# Reading a minibinder's interface with ribosomal protein uS9

The target is small ribosomal subunit protein uS9 from Novipirellula: MVAVKKDKINGDALGTGRRKSSVARVRVRAGSGNVTINSKPLNEYFVNAQDQASIIATLDAVSLADQVDVLVRVGGGGMTGQSGAVRMGLARALVSYDETLHEPLREGSYLTRDSRMKERKKPGLRGARRGVQFSKR

The starting minibinder has 66 residues: MEEEIERLLRIAVNIIWEKEERGEISEEEADDLVKYIAKQLEFLEENGRYEEAIEFLREIIRELLQ

The site lies mainly on target strands bearing T16, R18, V23, R25, R73, V74 and G75, bordered by loop residues such as K5, S21 and G76 and by R92 on a helix. Two binder helices face this arginine-rich surface.

All structures and binding effects here are computed, not measured. Mutations are always in the binder. Each variant is compared with its parent, the best design so far, which stays in place unless a replacement is announced.

## Variant 1

Are L to I at position 9, V to F at 34 and K to E at 35 bad news for binding?

Prediction: Yes, binding weakens. In the parent, L9 rests against target T16, R18 and V23, V34 against target V23, and K35 against target G76. The variant has no reliable placement, and the blame cannot be divided.

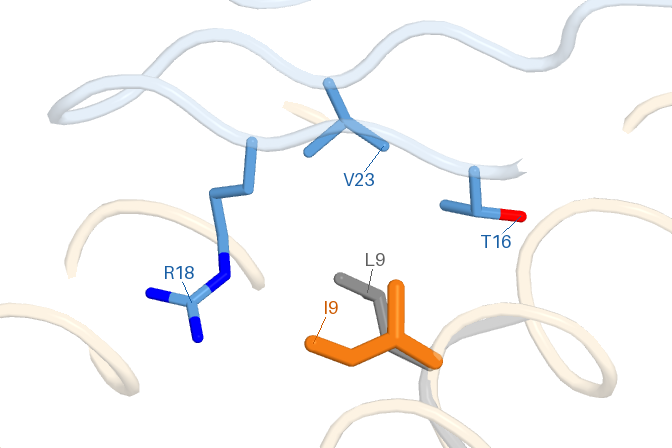
L to I at position 9 beside target T16, R18 and V23, with the old side chain gray, the new one orange and target residues blue. Dashes in these pictures mark polar contacts in a single prediction; the text goes by what most predictions agree on, which may be fewer bonds.

## Variant 2

How is binding affected by K to E at position 35, A to G at 38 and L to A at 41?

Prediction: Negatively. These second-helix residues originally meet target G76, S21 and R18, respectively. No clear binding arrangement emerges; smaller side chains may remove packing, and glycine may loosen the helix.

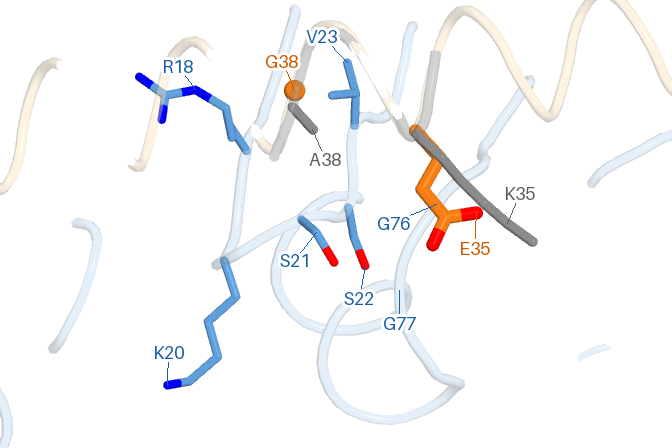
A to G at position 38 and K to E at 35, near target S21 and G76.

## Variant 3

True or false: L to E at position 9 with E to Q at 18 impairs recognition?

Prediction: True, recognition suffers. The pair puts a charge where leucine covers target T16, R18 and V23, and neutralizes the salt-bridge partner of target R27. Either could matter, but the variant's contacts are uncertain.

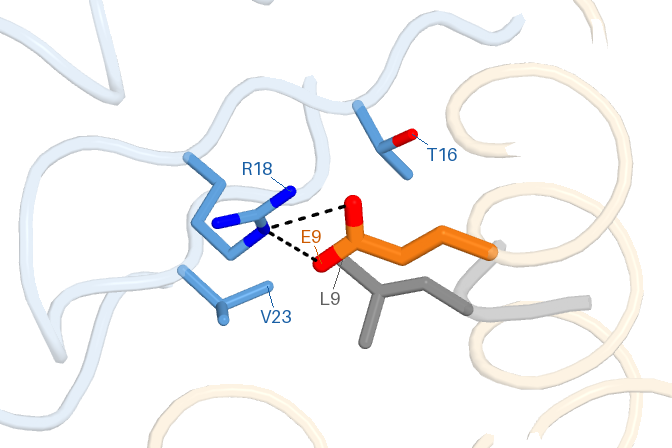
L to E at position 9, with target T16, R18 and V23.

## Variant 4

Would E to R at position 6, E to Q at 18 and K to R at 35 give us a better binder?

Prediction: No, a much worse one. The parent's E6 forms salt bridges with target R18 and R92, which arginine would probably repel. With three mutations and no dependable geometry, that remains an inference.

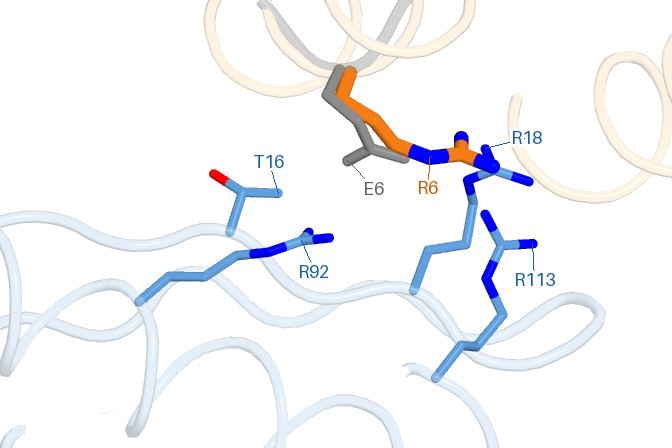
E to R at position 6, with target R18, R92 and R113.

## Variant 5

Do K to A at position 35 and A to E at 38 spell trouble for binding?

Prediction: Yes, serious trouble. K35 originally touches target G76, and A38 sits against target S21. Enclosing a charge at 38 may be costly, though the variant cannot be placed well enough to check.

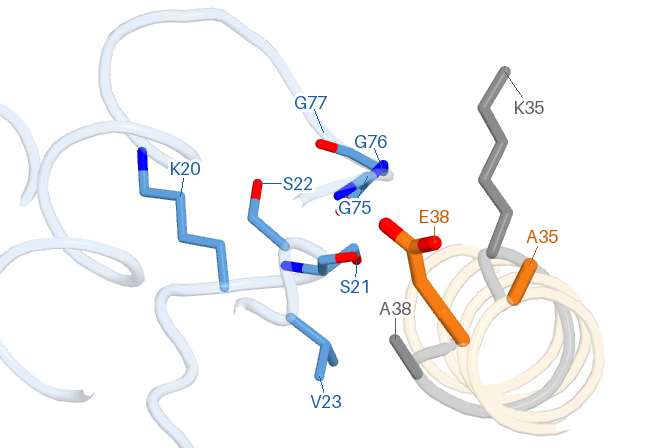
A to E at position 38 and K to A at 35, near target S21, V23 and G76.

## Variant 6

How does binding respond to I to L at position 5, E to R at 27 and K to R at 39?

Prediction: Hardly at all. The binder shifts, position 5 loses its marginal touch on target R18, and position 39 only grazes target S21. The new R27 sits near the like-charged target R73, while binder E6 gains packing against target R92. These edge positions seem tolerant, or the effects cancel.

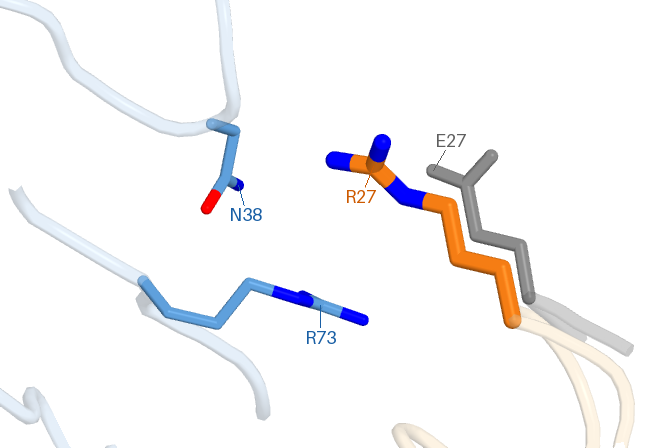
E to R at position 27, with target N38 and R73.

## Variant 7

Consider the claim that V to Y at position 34 impairs recognition. Does it hold?

Prediction: It does. Valine lies against target V23, and with tyrosine no convincing complex appears. This single mutation suggests little room for a ring, consistent with the phenylalanine in variant 1.

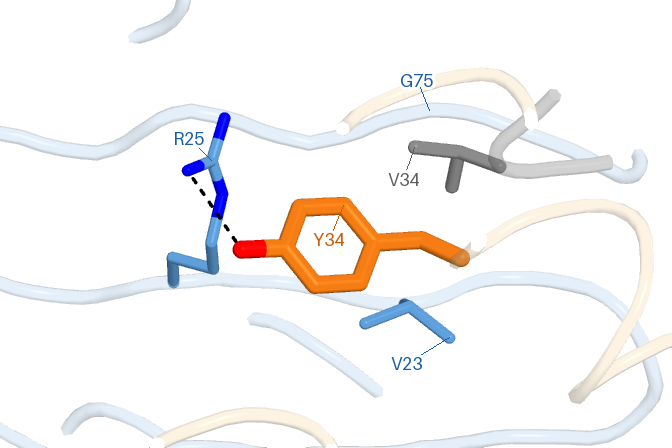
V to Y at position 34, with target V23, R25 and G75.

## Variant 8

Would ordering E to K at position 6 get us a better binder?

Prediction: No, a worse one. Lysine replaces the acid that pairs with target R18 and R92, and the binder's placement becomes uncertain. Here the charge reversal stands alone, supporting the repulsion proposed for variant 4.

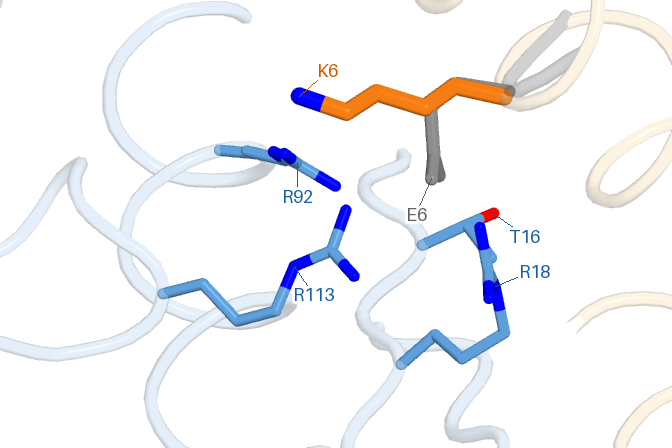
E to K at position 6, with target T16, R18 and R92.

## Variant 9

Is A to M at position 38 bad news for binding?

Prediction: No, it is very good news. Alanine reaches only target S21, whereas methionine spans target R18, S21 and V23, probably filling spare space with its flexible, nonpolar chain. The binder shifts: W17 gains target V23, V34 moves from target V23 to G75, and L9 and K35 release target T16 and G76, respectively. This becomes the parent.

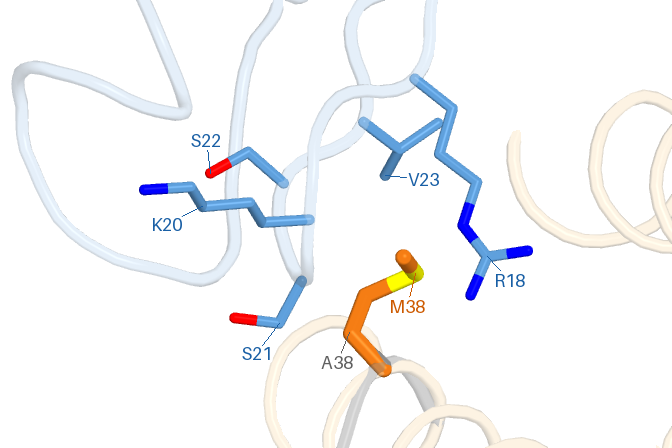
A to M at position 38, with target R18, S21 and V23.

## Variant 10

What happens to binding with E to K at position 21, V to H at 34 and M to N at 38?

Prediction: It falls sharply. The parent's E21 pairs with target R25, V34 meets target G75, and M38 covers target R18, S21 and V23. Charge reversal and polar replacements could each hurt, and no trustworthy structure distinguishes them.

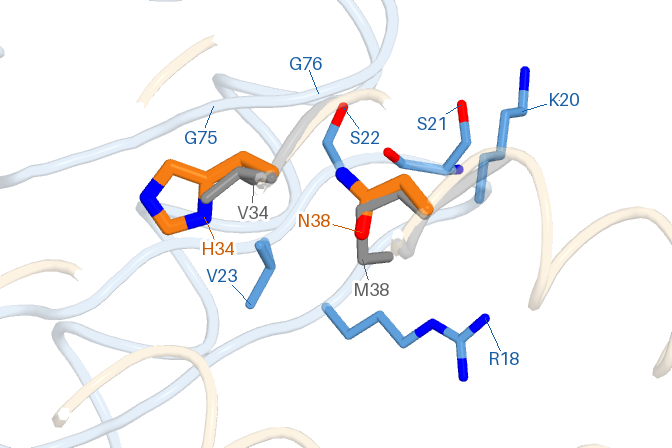
M to N at position 38 and V to H at 34, near target S21, V23 and G75.

## Variant 11

True or false: E to R at position 6, E to D at 18 and E to K at 21 impair recognition?

Prediction: True, and severely. In this parent, E6 brushes target R92, while E18 and E21 pair with target K8 and R25. Turning two acids into bases plausibly repels this positive surface, although the new contacts are unresolved.

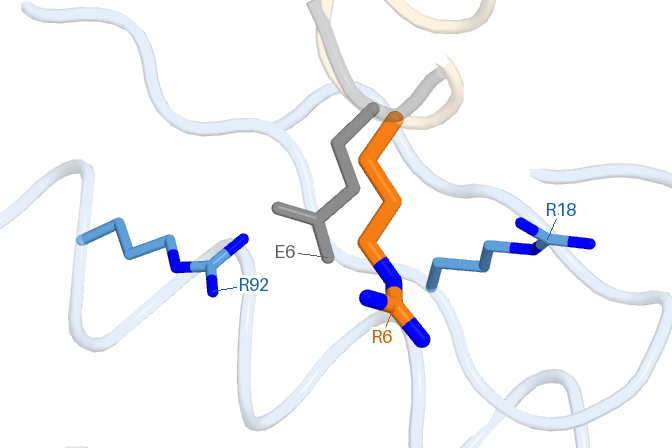
E to R at position 6, with target R18 and R92.

## Variant 12

Would E to R at position 2, L to I at 9 and R to E at 10 yield a better binder?

Prediction: Yes, a better one. Where R10 simply rests on target T16, E10 also hydrogen-bonds to it and forms a salt bridge with target K5. Position 9 trades target V23 for R18, binder E42 gains target S21, and position 2 still has no lasting contact. E10 is a plausible contributor, but is not tested alone. All three mutations enter the new parent.

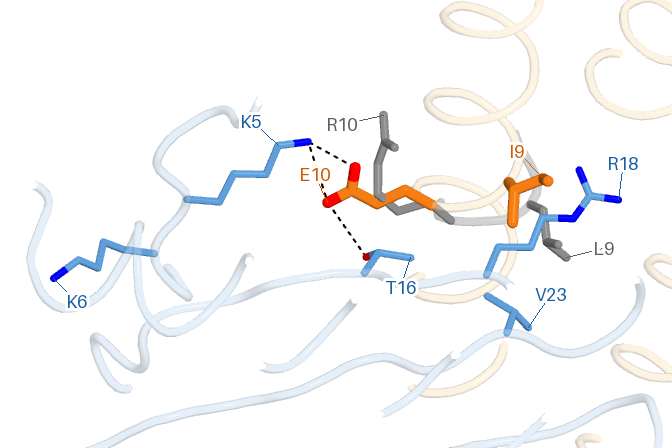
R to E at position 10 and L to I at 9, with target K5, T16, R18 and V23.

## Variant 13

Should we expect W to Y at position 17 and E to Q at 21 to harm binding?

Prediction: Yes, greatly. Tryptophan covers target V23, R25, R73 and V74; the smaller tyrosine keeps only the arginines. Q21 gives up the salt bridge to target R25, and a new hydrogen bond to that arginine from binder N14 apparently cannot make up for the losses.

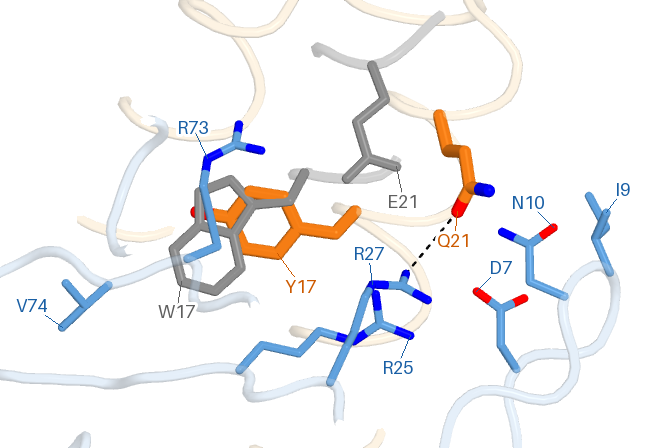
W to Y at position 17 and E to Q at 21, with target R25, R27, R73 and V74.

## Variant 14

How does binding fare with V to I at position 34 and M to P at 38?

Prediction: Very badly. I34 adds target V23 to its G75 contact, but P38 no longer reaches target R18. The binder shifts, I9 also leaves target R18, D31 loses its salt bridge to target R73, and E42 slides from target S21 to K20. Proline may distort the helix, though its share is unknown.

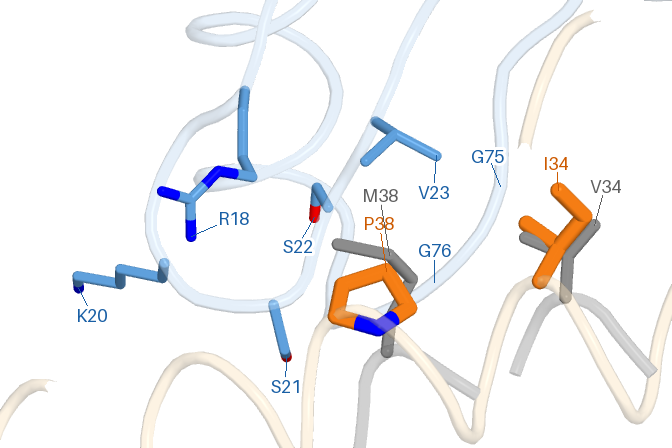
M to P at position 38 and V to I at 34, with target R18, S21, V23 and G75.

## Variant 15

Suppose someone says that E to F at position 6 with E to Q at 42 impairs recognition. Is that true?

Prediction: No, recognition improves. F6 exchanges a salt bridge with target R18 for packing against target T16, R18 and R92, while position 42 stays on target S21. Aromatic rings can lie favorably against arginine, which may explain the gain, although Q42 could contribute. Both mutations pass into the new parent.

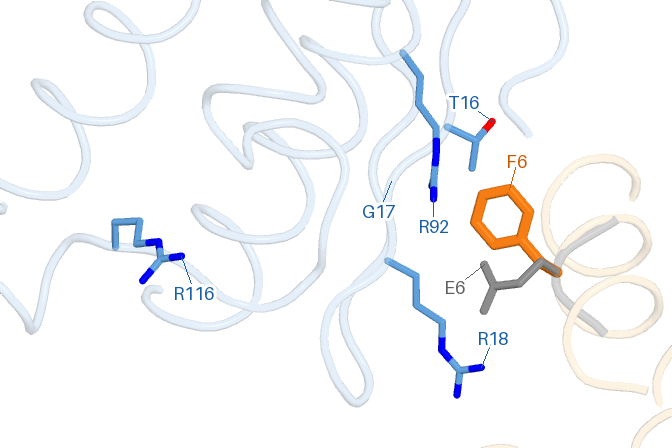
E to F at position 6, with target T16, R18 and R92.

## Variant 16

Would M to V at position 38 buy us a better binder?

Prediction: No, a worse one. Valine keeps target S21 and V23 but falls short of R18, and binder I9 loses its contacts with target R18 and V23. Being nonpolar seems insufficient here; reach matters too.

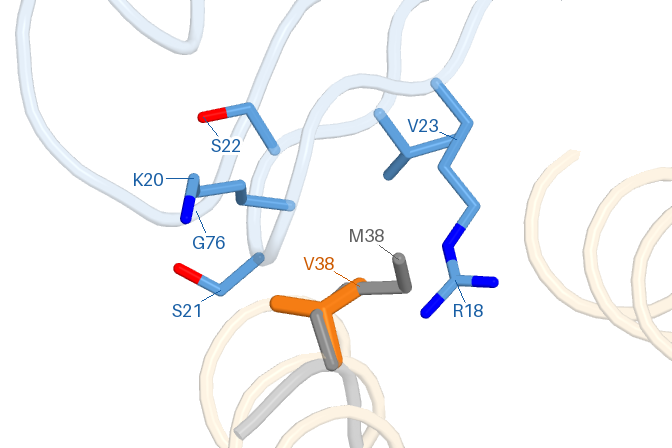
M to V at position 38, with target R18, S21 and V23.

## Variant 17

Are E to R at position 27 and A to Y at 30 bad news for binding?

Prediction: Yes, very bad. Both original residues just skim target R73; now Y30 presses against it and R27 brings positive charge nearby. Binder W17 loses target V23 and V74, and binder I9 loses target V23. Since variant 6 tolerates R27, the tyrosine may be disturbing central packing, but neither mutation is isolated.

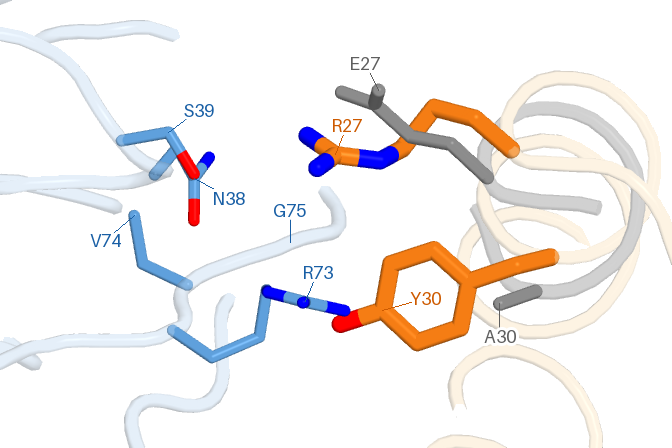
E to R at position 27 and A to Y at 30, near target R73 and V74.

## Variant 18

How is binding affected by R to Y at position 2, W to D at 17 and M to Y at 38?

Prediction: It drops steeply. The parent's R2 merely lies near the like-charged target R113, but W17 and M38 both pack broadly, each touching target V23. Replacing these two probably undermines the interface, although no credible arrangement is available to inspect.

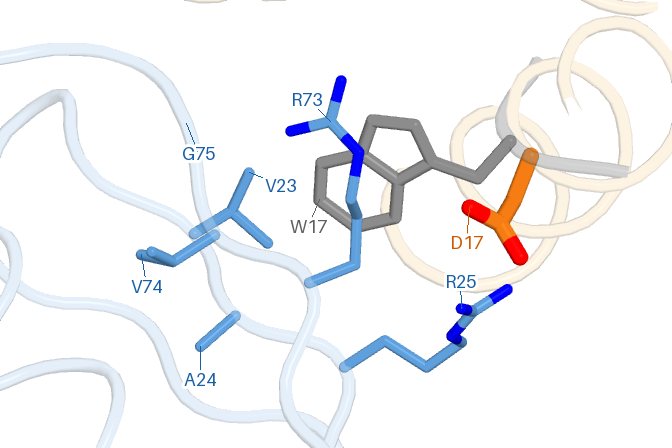
W to D at position 17, with target V23, R25, R73 and V74.

## Variant 19

True or false: V to F at position 13 impairs recognition?

Prediction: True, and by a wide margin. Both side chains pack against target V23, so the contacts do not explain the loss. Crowding by the larger ring is one possibility.

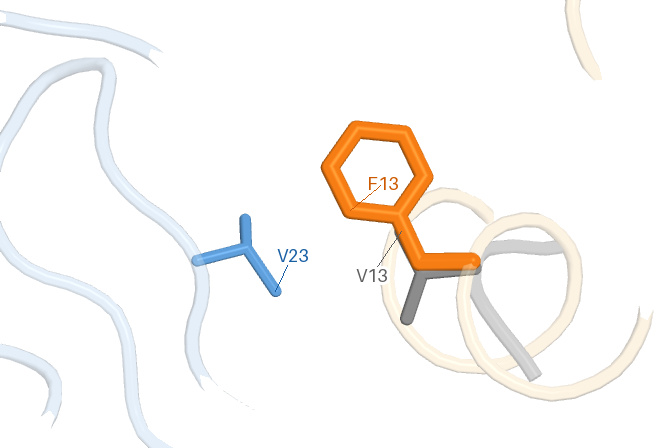
V to F at position 13, with target V23.

## The resulting design

Variant 15 is the best overall, with a confidently modelled interface and far better predicted binding than the start. It carries R2, F6, I9, E10, M38 and Q42.

Its sequence is: MREEIFRLIEIAVNIIWEKEERGEISEEEADDLVKYIMKQLQFLEENGRYEEAIEFLREIIRELLQ

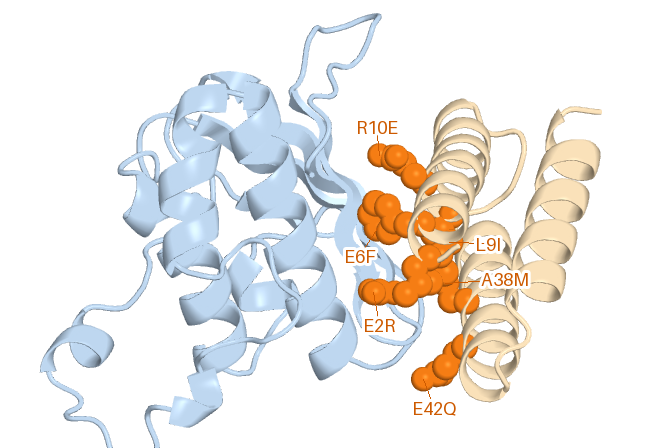
The whole final complex, with the target pale blue, the binder pale orange and side chains that differ from the start as orange spheres.

## What does this target want?

The predictions favor a nonpolar center around target V23, built from binder I9, V13, W17 and M38. The clearest gain comes from methionine at 38, long and flexible enough to reach target R18 as well. Tryptophan at 17 offers broad coverage of target V23, R25, R73 and V74, while compact valines suit positions 13 and 34. Phenylalanine at 6 appears to suit target R18 and R92, although it arrives together with Q42.

Around that center, the predictions favor acids: binder E10 by target K5 and T16, E20 and D31 by target R73, E21 by target R25, and E45 by target R18. They disfavor positive charge at 6, aromatic rings at 13 and 34, and shortening M38. On the weaker evidence of combined mutations, they also argue against shrinking W17, removing the acid at 21, adding bulk at 30, and placing proline or a polar side chain at 38.